Side-chain swaps in a minibinder against a Clostridium DUF6171 family protein

The target is a DUF6171 family protein from Clostridium: MDSSCKRCLIQDSINNKYYKTVLEYINSLDASIKTDDTTYKLRLSLCKECDFLINGICNQCGCFVEIRACKKDNYCPNINSKW

The starting minibinder is: QPEYEPAHIPVPPGATPKEIVALAKKEGYINPFGDYNDPDFGDNPPVVKEDDKVFALVARRRQ

Structure prediction before any mutation:
């Protein structure tokens, strides 16, 4: 039975089915396109305050926020942008 | 109910990155901000291997 976790990131549960896939992908990205860790953590904390975040996905943009937020040139596309 | 859900979708053995991207776009969603419109996804799609099968990570539209 699928369950929804409001304001949850994939990495909030090590038992998340998608944890390894998301983490391995982020770690594979070239460092030159990723933002610094402080900015990344701030972006994620802001996403966790957003009602559109469910099970690691922003339901406004249809993206994995952990993947989108780690790239320095990305932005939150919400009309009331969080970052 | 959320509009999108995470999923691991099966991809054919030996699929190229371009083939994986095309399949994921077909299965996932048509959103200009979606992950599979990112060129970095095109070069290295997020995949997992399980029992000699390959699965791609998508944000799939719930029905």
């Amino acid at each position: 039975m699928d369950s929804s976790c409001k304001r949850c990131l994939i990495q909030d549960s090590i038992n998340n089915k998608y944890y390894k896939t998301v983490l391995e992908y982020i770690n594979s990205l070239d460092a030159s396109i990723k933002t610094d860790d402080t900015t990344y953590k701030l972006r994620l904390s802001l996403c966790k305050e957003c009602d559109f975040l469910i099970n690691g996905i922003c339901n406004q943009c249809g993206c994995f926020v952990e993947i989108r937020a780690c790239k320095k040139d990305n932005y939150c596309p919400n009309i009331n942008s969080k970052w | 109910q959320p509009e999108y859900e995470p999923a691991h979708i099966p991809v054919p053995p030996g699929a190229t990155p371009k083939e994986i991207v095309a399949l994921a776009k077909k299965e996932g969603y048509i959103n200009p901000f979606g992950d599979y419109n990112d060129p970095d996804f095109g070069d290295n799609p997020p995949v997992v291997k399980e029992d000699d099968k390959v699965f791609a990570l998508v944000a799939r539209r719930r029905q």

All structures and outcomes here are computational predictions about the binding interface, not measurements.

Trial 1. The predicted affinity with A59W falls far below that of the starting design. Binder Ala59, on the third strand, sits against target Ile57 and Phe64. With tryptophan, no reliable bound arrangement emerges, which suggests that the space suits a methyl group but cannot take a bulky ring.

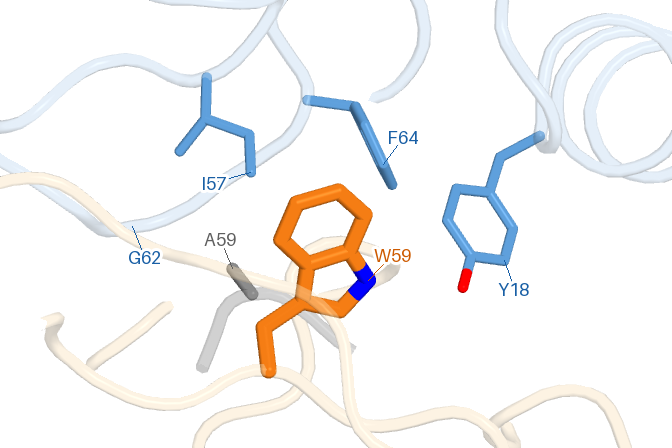
A59W near target Tyr18, Ile57 and Phe64, with the old side chain gray, the new one orange and target residues blue. Each close-up shows one of several predicted models, with close polar atoms joined by dashes; a bond that most other predictions lack is treated as absent in the text.

Trial 2. If tested, N31D should come out about level with the starting design, which remains the current lead. Binder loop residue Asn31 touches target Cys61, whereas aspartate finds no lasting partner. A new salt bridge from binder Asp43 to target Lys71 may compensate.

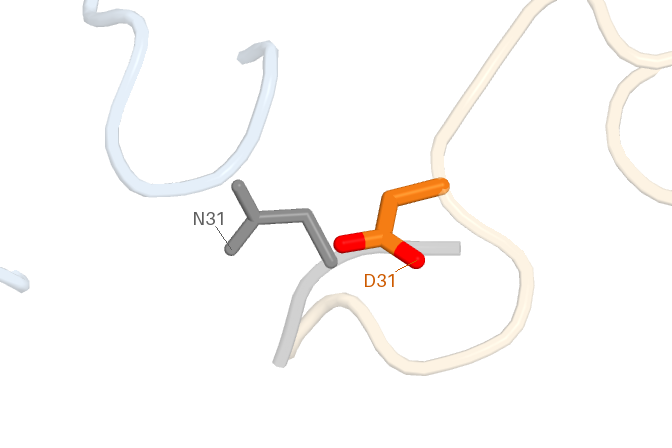
N31D, with the old binder laid onto the new pose and no target residue close enough to draw.

Trial 3. H8F+F41E yields a tighter predicted binder and becomes the current lead. On the binder's first strand, Phe8 keeps histidine's contacts with target Lys17 and Tyr18 but loses its hydrogen bond to Thr21. In the binder's loop, Glu41 gives up phenylalanine's packing against target Tyr25 and Ile67. Meanwhile, binder Pro2, Pro32 and Asp43 gain contacts with target Asn59, Cys63 and Tyr25, respectively. The interface appears to resettle, and neither swap can be credited alone.

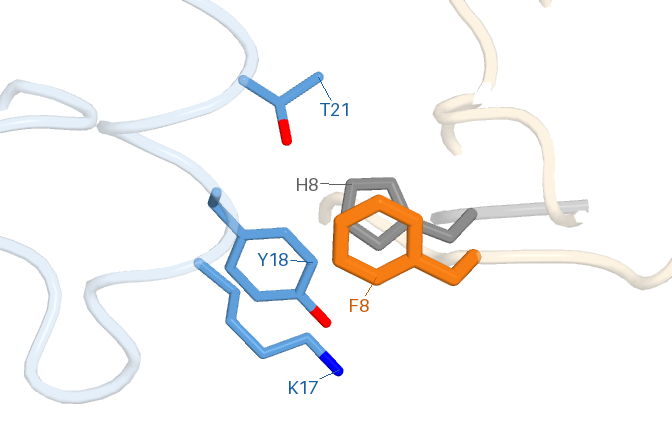
H8F beside target Lys17, Tyr18 and Thr21.

Trial 4. The modelled affinity with L57K trails far behind the current lead's. Binder Leu57, on the third strand, nestles against target Tyr18, Thr21 and Phe64. The lysine variant cannot be placed convincingly, probably because burying a charge in this largely nonpolar patch is costly.

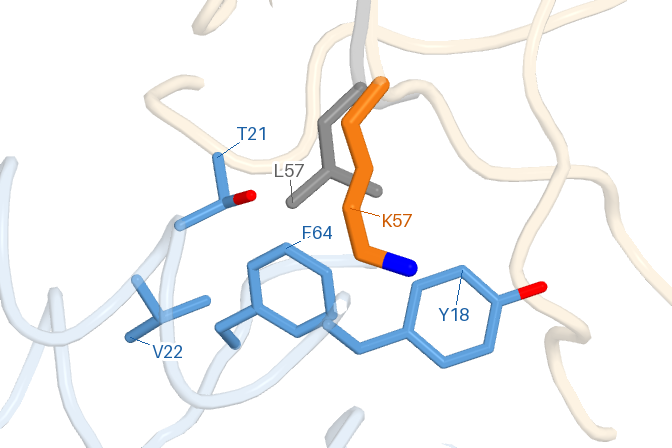
L57K laid onto the earlier design's pose, near target Tyr18, Thr21 and Phe64.

Trial 5. Q1E+D43E is expected to come out roughly even with the current lead and is not kept. At the binder's tip, Glu1 grazes target Asn59, where Gln1 has no stable contact. Binder loop residue Glu43 preserves aspartate's hydrogen bond to target Tyr25 and salt bridge to Lys71, so either acid seems to serve.

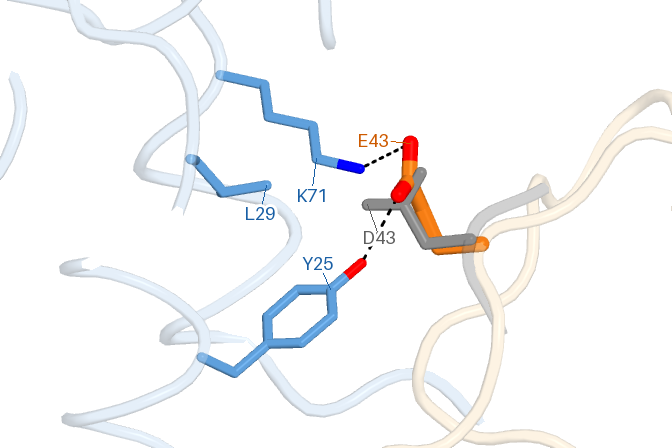
D43E with target Tyr25, Leu29 and Lys71.

Trial 6. Y36I gives a looser predicted binder than the current lead. Binder loop residue Tyr36 rests against target Cys61 and Pro77, while the shorter, branched isoleucine holds neither. An added contact between binder Phe8 and target Thr21 apparently does not make up the difference.

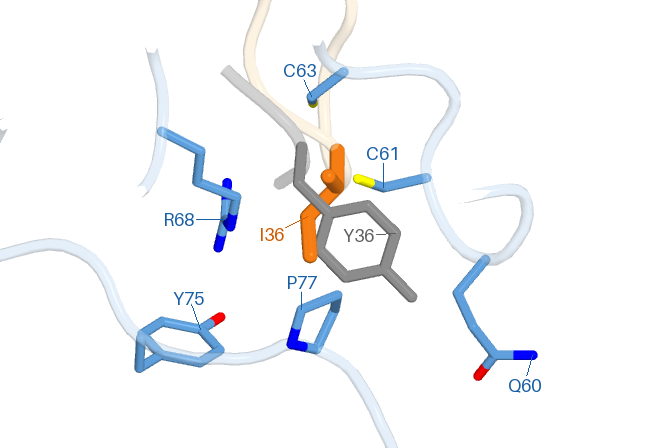
Y36I near target Cys61, Cys63 and Pro77.

Trial 7. The computed affinity with P6T+A7S lies far below the current lead's. On the binder's first strand, Thr6 retains proline's contacts with target Tyr18 and Phe64 but loses Ile10, while Ser7, like alanine, only brushes target Tyr18. Binder Pro2 also loses its backbone hydrogen bond to target Asn59. Proline's rigid, nonpolar ring may matter, though the swaps are not separated.

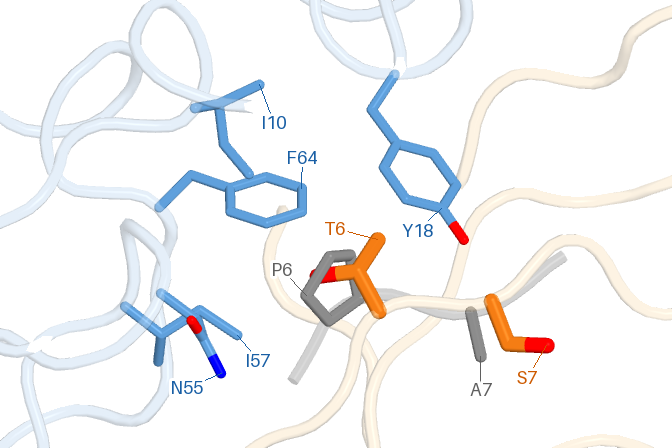
P6T+A7S with target Ile10, Tyr18 and Phe64.

Trial 8. If tested, I30R+D43N should roughly match the current lead, which stays. In the binder's loop, Arg30 loses isoleucine's contact with target Gly62. Binder Asn43 leaves target Tyr25 and replaces the salt bridge to Lys71 with a hydrogen bond. These losses do not explain the level result.

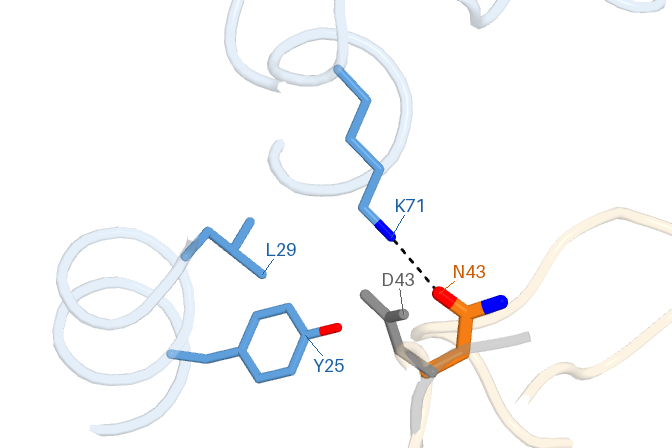
D43N beside target Tyr25, Leu29 and Lys71.

Trial 9. P6Y yields a far looser modelled binder than the current lead. Binder Tyr6 keeps proline's partners and also reaches target Asn55 and Ile57, but binder Pro2, Glu3 and Pro32 lose contacts. The larger ring may displace the surrounding interface. Both replacements tried here also remove proline's constraint on the backbone, a possible shared cause.

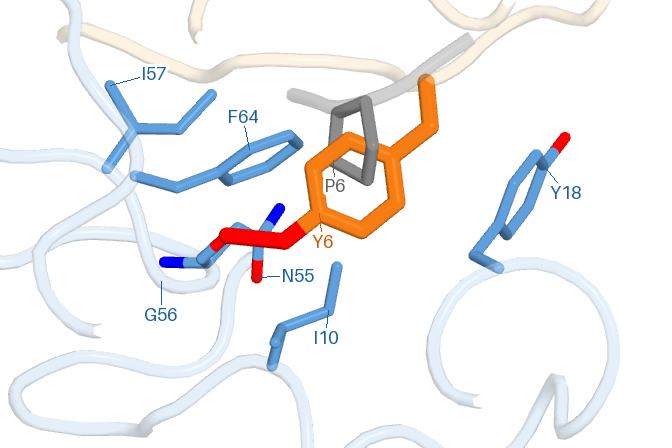
P6Y among target Ile10, Tyr18, Asn55, Ile57 and Phe64.

Trial 10. The predicted affinity conferred by Y36E exceeds the current lead's, and the swap is carried forward. Binder Glu36 gives up target Pro77 but stays against Cys61, adding a hydrogen bond between their backbones. Binder Asp35 gains a salt bridge to target Arg68, and binder Asn37 hydrogen-bonds to the backbone of target Gln60. Glutamate forms no salt bridge itself, so the benefit probably comes from how the loop settles.

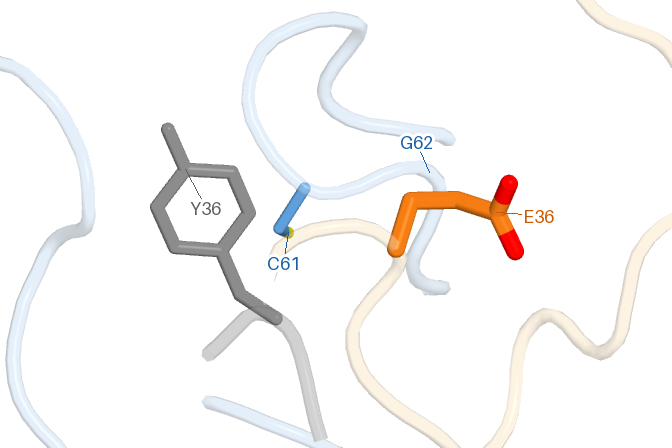
Y36E near target Cys61 and Gly62, with the old binder laid onto the new pose.

Trial 11. E36P is expected to finish behind the current lead. Binder Pro36 touches target Cys61 and Cys63, but the backbone hydrogen bond disappears, along with the links made by binder Asp35 and Asn37. Proline lacks an amide hydrogen and restricts backbone angles, and either could upset this loop.

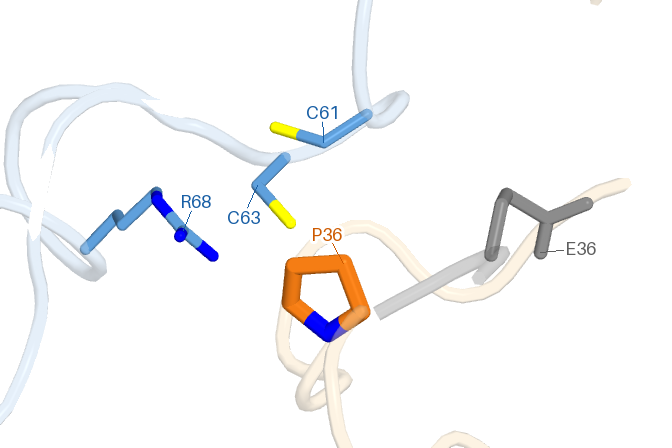
E36P near target Cys61, Cys63 and Arg68, with the old binder laid onto the new pose.

Trial 12. L57I produces a far weaker predicted binder than the current lead. Like leucine, binder Ile57 meets target Tyr18, Thr21 and Phe64, so the local contacts do not explain the drop. Branching nearer the backbone may shift the strands: binder Gln1 and Pro2 lose hydrogen bonds, and binder Tyr4 switches its backbone bond from target Asn55 to Asn59.

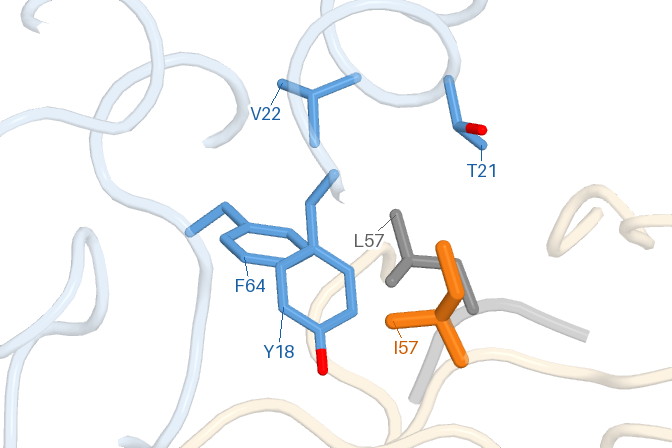
L57I against target Tyr18, Thr21 and Phe64.

Trial 13. The computed affinity with F33Y falls far short of the current lead's. Binder loop residue Phe33 by now lies against target Tyr25, Phe64 and Ile67. Tyrosine loses the packing with target Tyr25, and contacts rearrange elsewhere, suggesting that the added hydroxyl fits this nonpolar surface poorly.

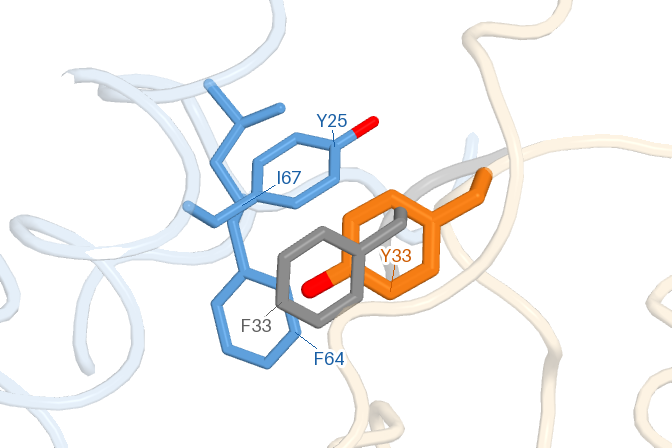
F33Y with target Tyr25, Phe64 and Ile67.

Trial 14. If tested, F33L should land far behind the current lead. Binder Leu33 abandons phenylalanine's partners and only skims target Arg68, Lys71 and Asn74, while binder Asp35 loses its salt bridge. Being hydrophobic seems insufficient here, and the ring's size and flatness probably count too.

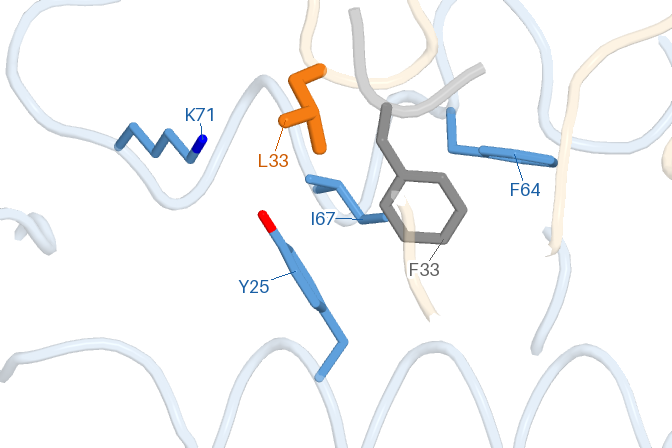
F33L with target Tyr25, Phe64, Ile67 and Lys71.

Trial 15. E5H yields a binder predicted to be about equivalent to the current lead and is not kept. On the binder's first strand, Glu5 leans on target Asn55, whereas histidine hydrogen-bonds to it. Binder Pro6 gains target Ile57 and binder Arg62 loses a hydrogen bond to target Ser4, changes that may cancel.

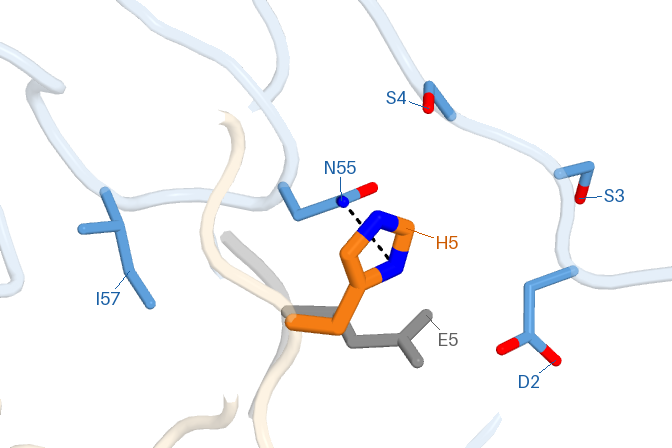
E5H near target Ser4, Asn55 and Ile57.

Trial 16. The modelled affinity with Q1P+N37P trails the current lead's by a wide margin. Binder Gln1 and loop residue Asn37 both hydrogen-bond to target Gln60. Neither proline does: binder Pro1 just grazes target Asn59, and binder Pro37 has no stable partner. Lost bonds or a constrained loop could be responsible, and neither swap can be singled out.

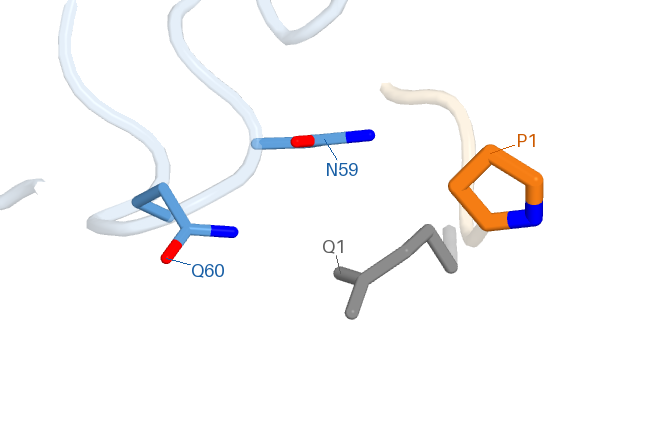
Q1P beside target Asn59 and Gln60.

The best design carries H8F+F41E+Y36E and is predicted to bind far better than the start, with a confidently modelled interface: QPEYEPAFIPVPPGATPKEIVALAKKEGYINPFGDENDPDEGDNPPVVKEDDKVFALVARRRQ

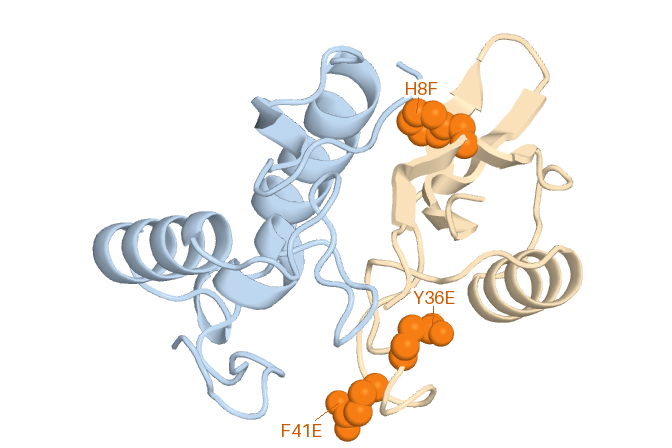
The whole final complex, with the target pale blue, the binder pale orange and the side chains changed by H8F+F41E+Y36E as orange spheres.

For this target, the predictions favor precisely shaped nonpolar side chains around its Tyr18, Tyr25 and Phe64: proline at binder position 6, phenylalanine at 33 and leucine at 57. They also favor binder Phe8 and Glu41 as a pair, and Glu36, with which the loop hydrogen-bonds to the backbone of target Cys61 while binder Asp35 and Asn37 engage target Arg68 and Gln60. Binder positions 5, 30, 31 and 43 appear tolerant of the swaps tried.

On the binder, the predictions argue against great bulk at 59, positive charge at 57, replacing Pro6, isoleucine or proline at 36, and prolines at 1 and 37 together. Even close chemical relatives, isoleucine at 57 and tyrosine at 33, are strongly disfavored, so fit appears to matter as much as hydrophobicity.